# Designing a nanobody against the acidic face of NodF

A phenylalanine sits amid a cluster of acids on the helical face of the acyl carrier protein NodF from *Hoeflea marina*. A binder here must cover a greasy ring and satisfy the negative charges around it. Acyl carrier proteins shuttle growing acyl chains between enzymes. The sequence used may be one domain of the protein.

Target, NodF: MRNQEIFETTRRIIAERAELDPASITHDTALADLDIHSLDLTEIIFDIEESFNIEVELDTVAAWEKLKTVDNIVALVAVLTGKDA

Starting binder, a nanobody: QVQLQESGGGLVQPGGSLRLSCAASGSSFIILRMGWYRQTPGNQRELVATIRSSGRINYADSLKGRFTISRENAENTVYLQMNSLKPEDTAIYYCKYWFRSPSGNLVAYWGQGTQVTVSS

Structure prediction before any mutation:
Amino acid sequence: MRNQEIFETTRRIIAERAELDPASITHDTALADLDIHSLDLTEIIFDIEESFNIEVELDTVAAWEKLKTVDNIVALVAVLTGKDA
Amino acid sequence: QVQLQESGGGLVQPGGSLRLSCAASGSSFIILRMGWYRQTPGNQRELVATIRSSGRINYADSLKGRFTISRENAENTVYLQMNSLKPEDTAIYYCKYWFRSPSGNLVAYWGQGTQVTVSS
Repeated sequence: MRNQEIFETTRRIIAERAELDPASITHDTALADLDIHSLDLTEIIFDIEESFNIEVELDTVAAWEKLKTVDNIVALVAVLTGKDA
Repeated sequence: QVQLQESGGGLVQPGGSLRLSCAASGSSFIILRMGWYRQTPGNQRELVATIRSSGRINYADSLKGRFTISRENAENTVYLQMNSLKPEDTAIYYCKYWFRSPSGNLVAYWGQGTQVTVSS
């Protein structure tokens, strides 16, 4: 339920930055496959933080390595919003 | 390395105004975003506002209309104009900058904080 809304919003944000049709993005889509420059990925994360009123701790290599697919982002957001952000 | 210094805090009466500033020095890293947070005793720091290098601004919902974030591009300085101050705005205010490191990763630094006290 909330994960569906998180997915839809995440998909829209990514599609805008990647200049893709949102319908082409699925839960299993690998971020590396979307031809997104590293600056654009940072902007996507900032957009997500603002959309869900959360703060994502991305100042370590381990945090970046966890974000490989769209569903990885959805899961992260679900945890952070469930923790009452 | 990068150093951030807040200034402009102090004691002000309810209804008053203050302007905080935060200057970055010590690095030519690319600035991606700048922001302000505040913290009261016993609580976590909370977001006040951010501004991206693109100019995109985000405010905490409860503070819309009273606080304004702005930046001076040429001097790597971010400002927070605080109007209509209330006793509940009493806190330590911290600036935070997000940079792109030489390796391409996101790196963030905090200022030391400046006290804002709104006395009743």

Residues are numbered sequentially along each chain, not by an antibody scheme. The structures, and every gain, loss or tie below, are computed, not measured in a laboratory.

The phenylalanine is the target's F46, with E43, D47, E49 and E50 nearby. In the starting model, binder residues L32, R33, R52, W98 and L106 all touch it. R52, in CDR2, also forms salt bridges with E43, D47 and E50, while R33, in CDR1, pairs with E49. Farther along, Y37 and K96 engage E55, and L106, in CDR3, reaches the target's L58 and W64. Each step below modifies the current best design, called the template.

## R52H, R100F and L106Q

This first step combines R52H in CDR2 with R100F and L106Q in CDR3, and it is predicted to bind far worse. In the template, R52 bridges three acids, L106 lies against F46, L58 and W64, and R100 only grazes S38 and L39. The model finds no reliable placement for the variant, so its new contacts are unknown. A likely factor is polar glutamine replacing leucine in a greasy pocket, though the three changes cannot be separated. The template stays.

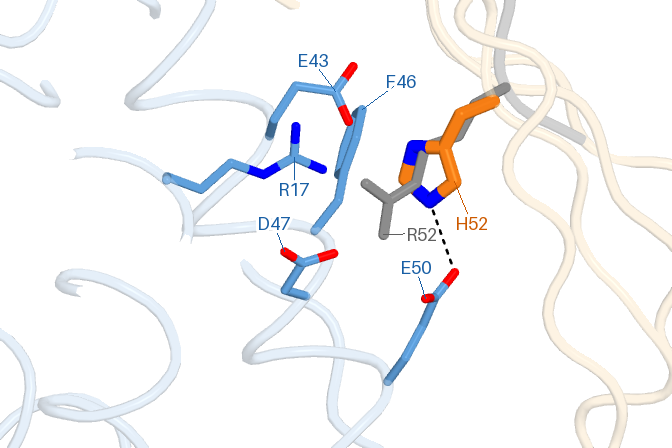
Binder substitution R52H near target residues R17, E43, F46, D47 and E50, with the old side chain in gray, the new one in orange and the target's residues in blue. Throughout, dashed lines are the polar contacts of just the one model drawn; the description keeps to bonds found in a majority of the models.

## F29D, N105I and L106I

Here F29D in CDR1 joins N105I and L106I in CDR3. The trio is predicted to be beneficial, and it becomes the new template. Position 29 has no steady target contact before or after. N105 makes only slight contact with V61, whereas I105 reaches D59, T60, V61 and W64. I106 keeps F46 and W64, adds T42, and pairs backbone to backbone with L58. W98 loses its contact with F46. The extra greasy surface at 105 probably helps, but the trio is untested in parts.

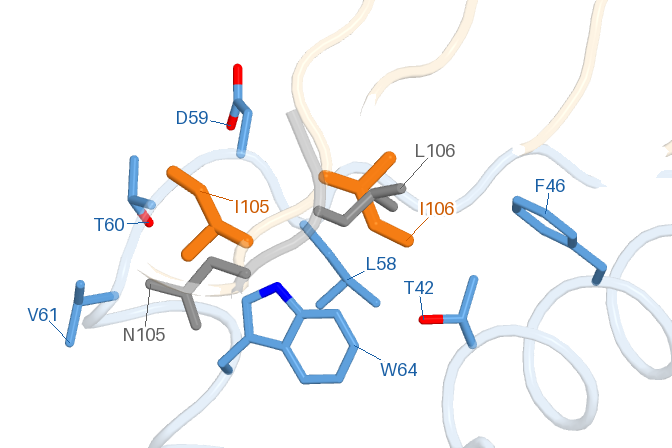
Binder substitutions N105I and L106I near target residues T42, F46, L58, D59, T60, V61 and W64.

## W98F

W98F, in CDR3, is a single substitution, and predicted binding is greatly reduced. W98 makes only light contact with the target's E55, while F98 settles against F46. Yet the binder shifts: L32 loses F46, Y37 loses its hydrogen bond to E55, and I105 loses D59. The gain of one aromatic contact apparently does not repay those losses. The template is unchanged.

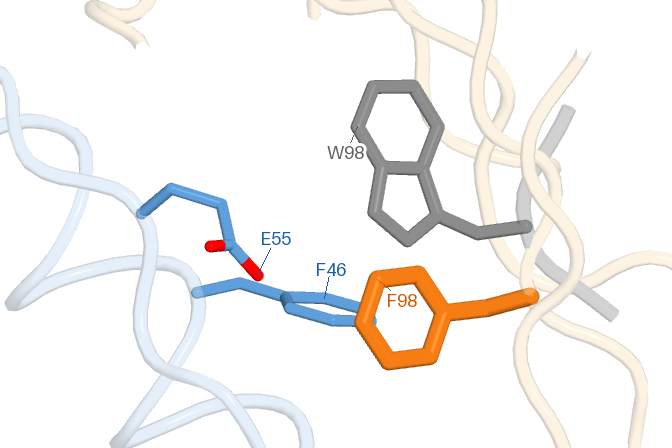
Binder substitution W98F near target residues F46 and E55.

## L32Y, R56G and N58D

One CDR1 change, L32Y, accompanies two in CDR2, R56G and N58D. Together they are predicted to be strongly deleterious. In the template L32 covers F46, R56 forms a salt bridge with E50, and N58 rests against E50 too. The variant has no trustworthy docked model. Removing a positive charge and adding a negative one beside E50 plausibly hurts, but L32Y may contribute as well. The template carries on as before.

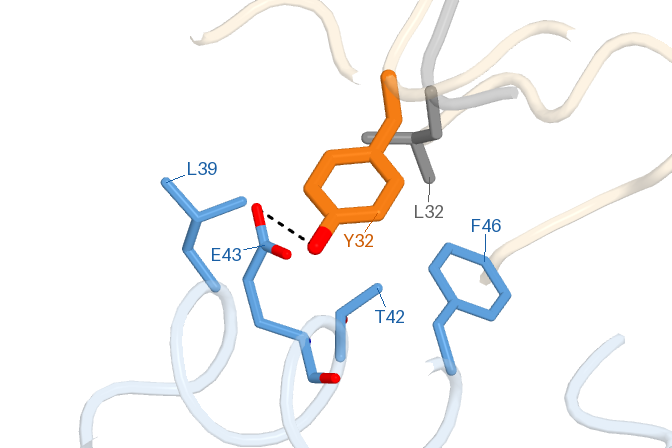
Binder substitution L32Y near target residues L39, T42, E43 and F46.

## R33K, R52T and I106L

This step places R33K in CDR1, R52T in CDR2 and I106L in CDR3. The combination is expected to be a far weaker binder, and the template is kept. R33 touches F46 and pairs with E49; R52 serves E43, D47 and E50; I106 fills the space by T42, F46 and W64. No dependable pose emerges to show what replaces these contacts. Threonine's lack of charge at 52 is a reasonable suspect, while lysine and leucine are milder changes.

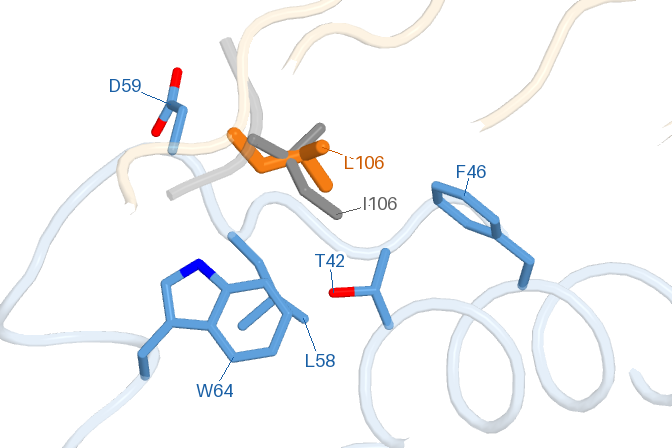
Binder substitution I106L near target residues T42, F46, L58, D59 and W64.

## R33M, T50I and R52H

R33M in CDR1 is paired with T50I and R52H in CDR2. Predicted binding is much reduced. R33 and R52 supply the salt bridges to E49 and to E43, D47 and E50, while T50 makes a passing contact with E50. The variant's position on the target is unresolved. Methionine and isoleucine offer no charge to this acidic patch, which probably matters, though no single change can be blamed. The template remains in place.

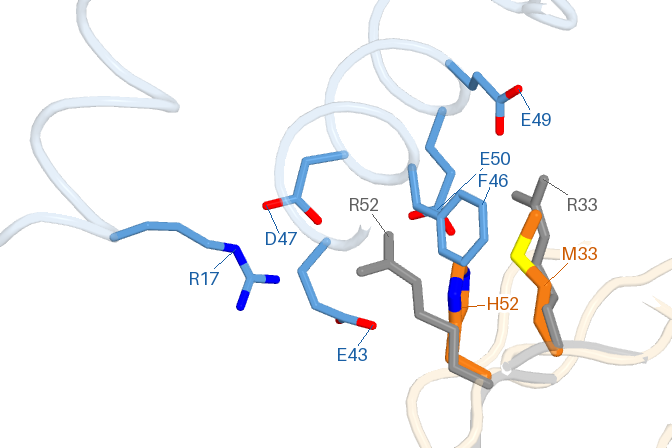
Binder substitutions R33M and R52H, laid onto the earlier design's pose, near target residues R17, E43, F46, D47, E49 and E50.

## L32R, R52K and G104V

L32R in CDR1, R52K in CDR2 and G104V in CDR3 are tried together, and the set is predicted to be severely harmful. L32 covers F46, R52 contacts three acids and F46, and G104 lightly meets W64. The modelling again gives no firm pose. Lysine keeps the positive charge at 52, so charge loss cannot be the explanation here. Putting a charged arginine where leucine covers F46 may be costly, but that remains a guess. The design goes no further.

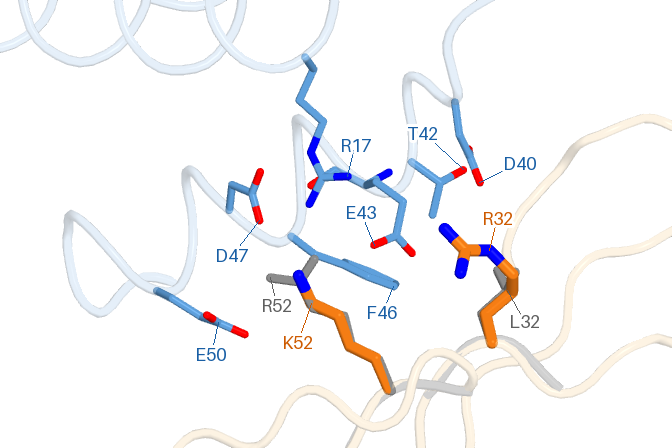
Binder substitutions L32R and R52K, laid onto the earlier design's pose, near target residues R17, D40, T42, E43, F46, D47 and E50.

## R33N, R100Y and I106T

The next set is R33N in CDR1 with R100Y and I106T in CDR3. It is predicted to bind far worse, leaving the template as it was. Before the change, R33 pairs with E49, R100 hydrogen-bonds to T42, and I106 lies among T42, F46 and W64. Afterward the interface cannot be read with confidence. The set removes a charge facing E49 and shrinks a greasy side chain; either could contribute.

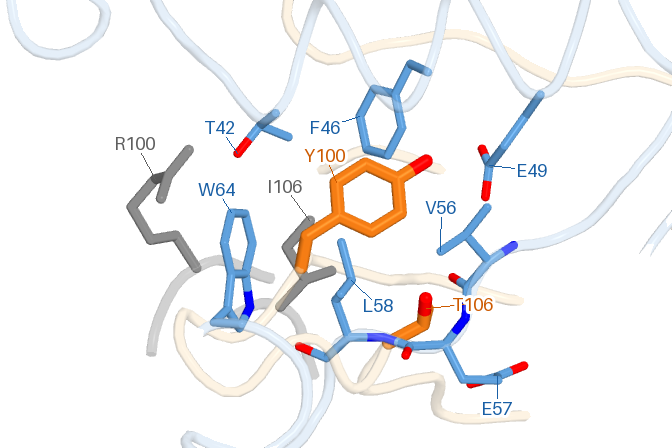
Binder substitutions R100Y and I106T, laid onto the earlier design's pose, near target residues T42, F46, E49, V56, E57, L58 and W64.

## R52K, R100S and I105M

R52K in CDR2 returns, now with R100S and I105M in CDR3. Predicted binding drops sharply, and the template is retained. R52 holds its three acids, R100 reaches T42, and I105 covers D59, T60, V61 and W64. With no settled pose, the replacements' contacts are unknown. Serine is too short to reach as arginine does, which may matter, while lysine and methionine broadly preserve charge and greasiness. The contacts do not explain the size of the loss.

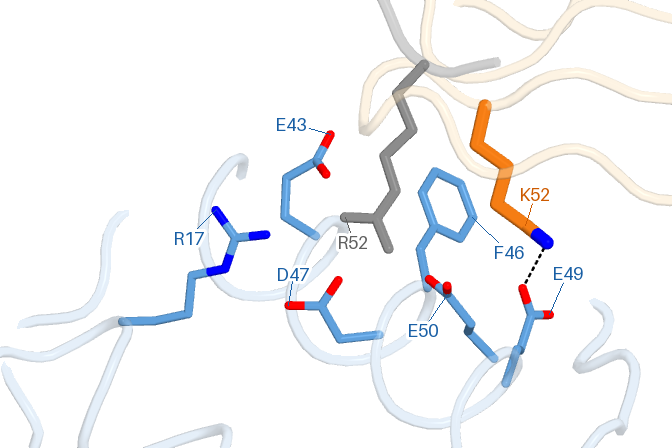
Binder substitution R52K near target residues R17, E43, F46, D47, E49 and E50.

## R56N, R100Y and I105F

This step unites R56N in CDR2 with R100Y and I105F in CDR3, and it is predicted to be neutral. N56 gives up the salt bridge with E50. Y100 trades the hydrogen bond to T42 for one to S38 and lies against S38 and L39. F105 keeps V61 and W64 but loses D59 and T60. Elsewhere, L32 gains T42 and W98 gains F46, while I106 loses its backbone pairing with L58. Gains and losses seem to offset. Without an improvement, the variant is set aside.

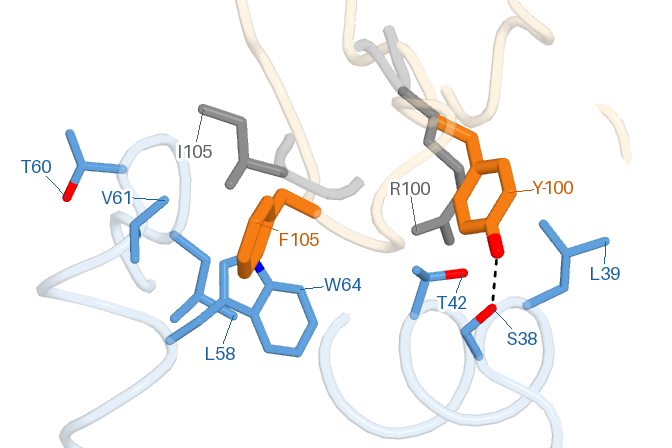
Binder substitutions R100Y and I105F near target residues S38, L39, T42, L58, T60, V61 and W64.

## R52S, I105P and I106V

R52S in CDR2 is combined with I105P and I106V in CDR3. The result is expected to be a far weaker binder. R52's salt bridges and the two isoleucines' contacts from T42 to W64 are all at stake, and the model yields no reliable arrangement. Serine cannot supply arginine's charge, and proline may disturb the loop's shape; valine is a gentler change. Their shares are unknown, and the template holds.

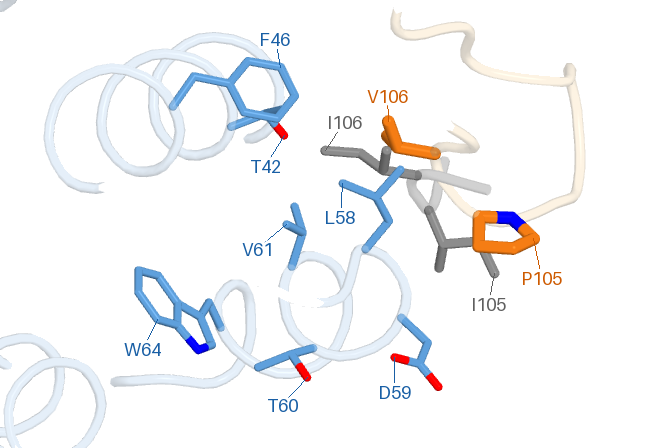
Binder substitutions I105P and I106V near target residues T42, F46, L58, D59, T60, V61 and W64.

## R52D, I105P and I106Y

Now R52D in CDR2 comes with I105P and I106Y in CDR3, a set predicted to be profoundly deleterious. In the template R52 faces E43, D47 and E50, while I105 and I106 cover the greasy stretch around W64. No convincing pose is found for the variant. Aspartate would put a negative charge among the target's acids, a likely source of repulsion, although the CDR3 changes may also hurt. The template is not replaced.

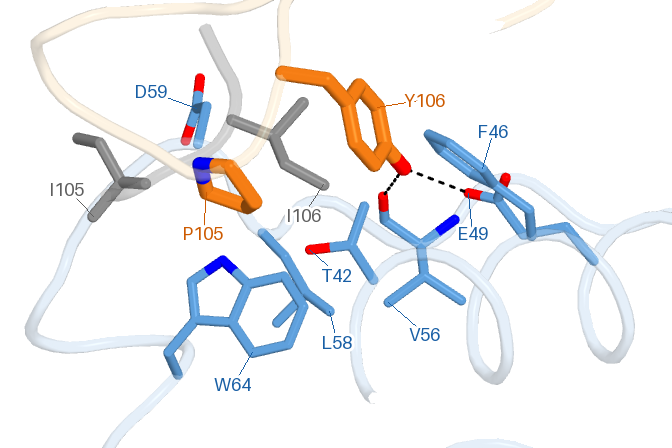
Binder substitutions I105P and I106Y near target residues T42, F46, E49, V56, L58, D59 and W64.

## I105L

I105L, in CDR3, is tested alone. It is predicted to be helpful, and L105 enters the template. Leucine touches the same four target residues as isoleucine: D59, T60, V61 and W64. Next door, I106 gains contact with L58. The two side chains are equally greasy and differ in shape, so a better fit is a fair inference, though the contacts show little more.

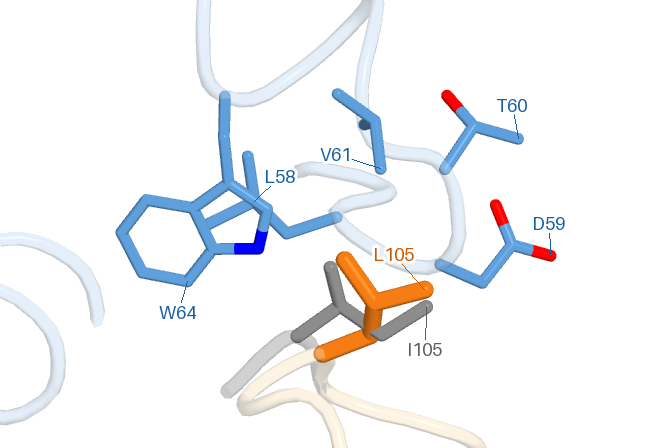
Binder substitution I105L near target residues L58, D59, T60, V61 and W64.

## T50N, R52E and I106P

T50N and R52E in CDR2 are joined by I106P in CDR3, and predicted binding falls steeply. E52 still touches F46 but loses all three salt bridges and sits near E43, where like charges should repel. P106 keeps T42 and W64 but loses F46, L58 and the backbone pairing with L58 and D59. N50 has no steady contact. R100 also loses T42, and L105 loses D59 and T60. The template is undisturbed.

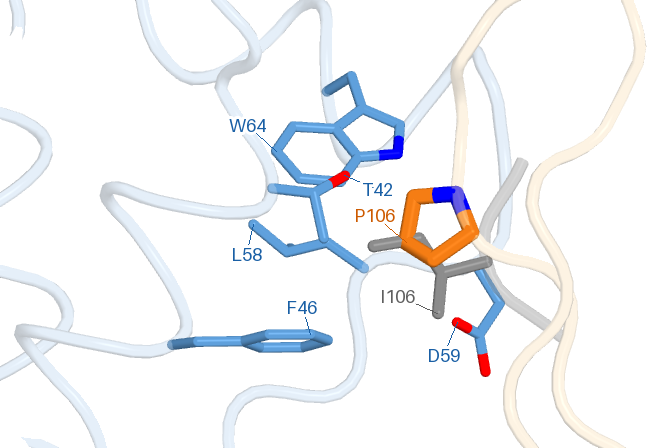
Binder substitution I106P near target residues T42, F46, L58, D59 and W64.

## R33N, W98N and I106F

R33N in CDR1 accompanies W98N and I106F in CDR3. This variant is predicted to bind worse, so the template stays. N33 still touches F46 but, being uncharged, loses the salt bridge with E49. N98 gains F46. F106 keeps its backbone pairing and adds I45, but loses W64. The binder also shifts: Y37 leaves E55 and R56 leaves E50, while R45 and L47 make new contacts with N53 and E50. Lost charge pairing is a plausible cause, not an isolated one.

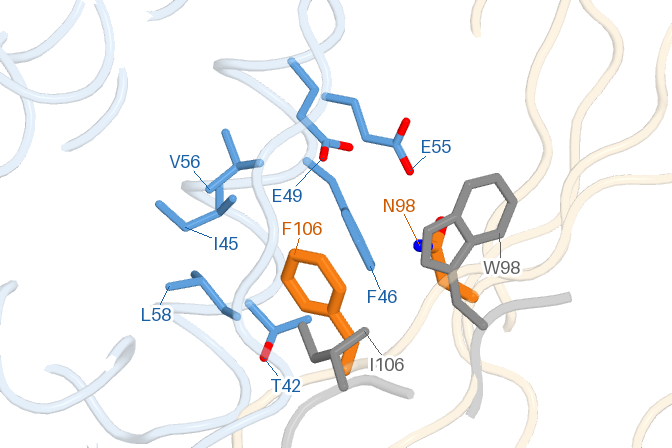
Binder substitutions W98N and I106F near target residues T42, I45, F46, E49, E55, V56 and L58.

## L105N

L105N, in CDR3, stands alone, and predicted binding is reduced. L105 touches D59, T60, V61 and W64; N105 retains only T60 and V61. A polar side chain probably suits this greasy spot less well than leucine. L105 remains in the template.

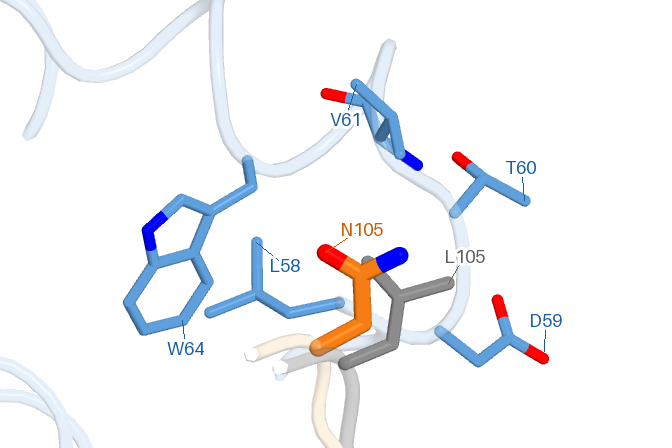
Binder substitution L105N near target residues L58, D59, T60, V61 and W64.

## G104R

G104R, also in CDR3, is another single substitution, and it is predicted to be harmless but no improvement. G104 has only a slight contact with W64, while R104 forms a hydrogen bond to S38. That added polar contact seems to be worth little overall. The template keeps its glycine.

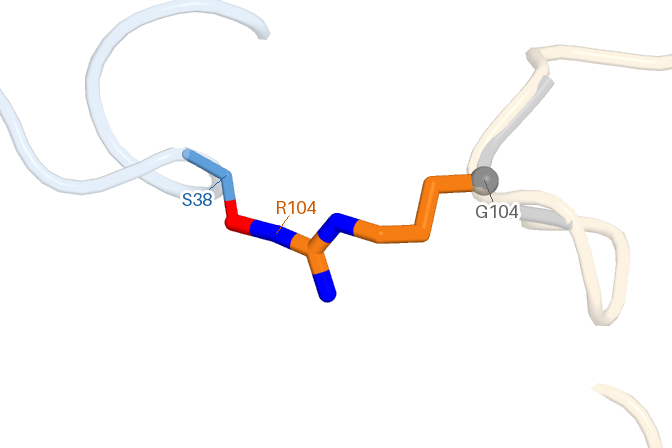
Binder substitution G104R near target residue S38.

## R100W, S101T and G104R

Three CDR3 substitutions, R100W, S101T and G104R, are made together. The trio is predicted to be beneficial and is adopted. R100 gives up a salt bridge with D40 and a hydrogen bond to T42; W100 instead covers S38, L39, T42 and W64. Position 101 has no steady contact either way. R104's backbone hydrogen-bonds to W64. L32 gains T42, while L105 loses W64. Tryptophan's large aromatic surface is a likely contributor, since G104R alone is neutral, but W100 is not tested by itself.

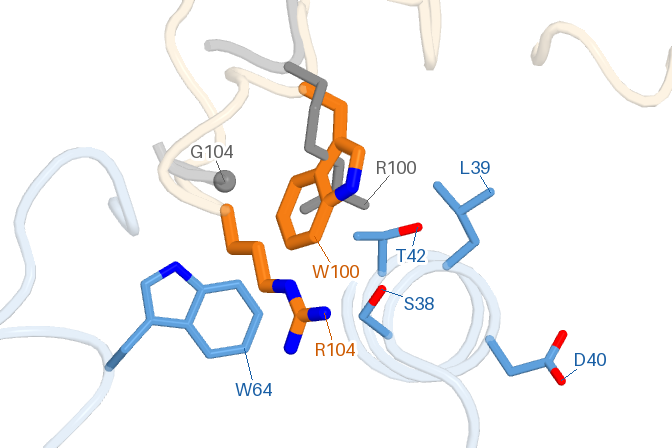
Binder substitutions R100W and G104R near target residues S38, L39, D40, T42 and W64.

## The best design

The overall best is this last variant, which is predicted to bind far better than the starting nanobody.

Final binder: QVQLQESGGGLVQPGGSLRLSCAASGSSDIILRMGWYRQTPGNQRELVATIRSSGRINYADSLKGRFTISRENAENTVYLQMNSLKPEDTAIYYCKYWFWTPSRLIVAYWGQGTQVTVSS

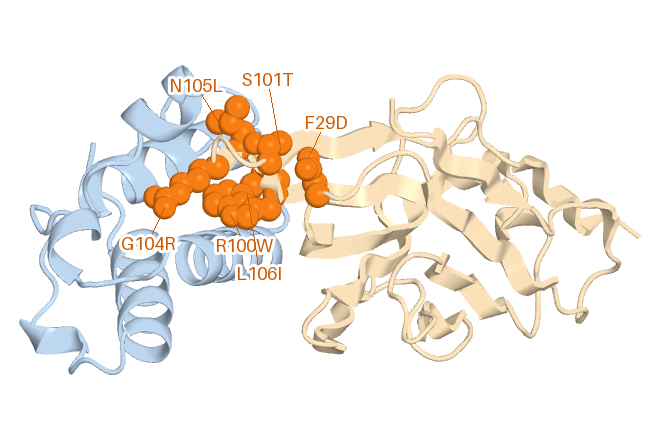
The whole final complex, with the target in pale blue, the binder in pale orange and the side chains that differ from the start shown as orange spheres.

## What this target wants from a binder

The predictions favor arginine at binder positions 33 and 52, facing the target's acids. R52 spans E43, D47 and E50 and touches F46. Every set that replaces it is predicted to be far worse, even with lysine, but always alongside other changes. R33 pairs with E49, and its replacements also fare badly in company. R56 looks less essential: losing its salt bridge is tolerated in one neutral combination.

CDR3 should bring greasy side chains to F46, L58, V61 and W64. Position 105 has the clearest evidence: leucine is predicted to beat both isoleucine and asparagine in single substitutions. Isoleucine at 106 serves well, and no replacement tried there helps, though none is tested alone. At 100, a broad aromatic that reaches S38, L39, T42 and W64 looks promising, but tryptophan's benefit is not separated from its partners', and tyrosine's results depend on company.

W98 is worth keeping, since phenylalanine alone is predicted to be far worse despite touching F46. L32 covers F46 and is best left greasy, with the caution that its replacements come only in sets. Y37 and K96 hold E55 throughout the final model but are never varied, so their importance is untested.

The predictions advise against adding negative charge near E43 and E50, placing polar side chains at 105, or putting proline at 105 or 106. The charge and proline warnings rest on combined changes. A new contact is also no guarantee of a gain, as W98F and G104R show.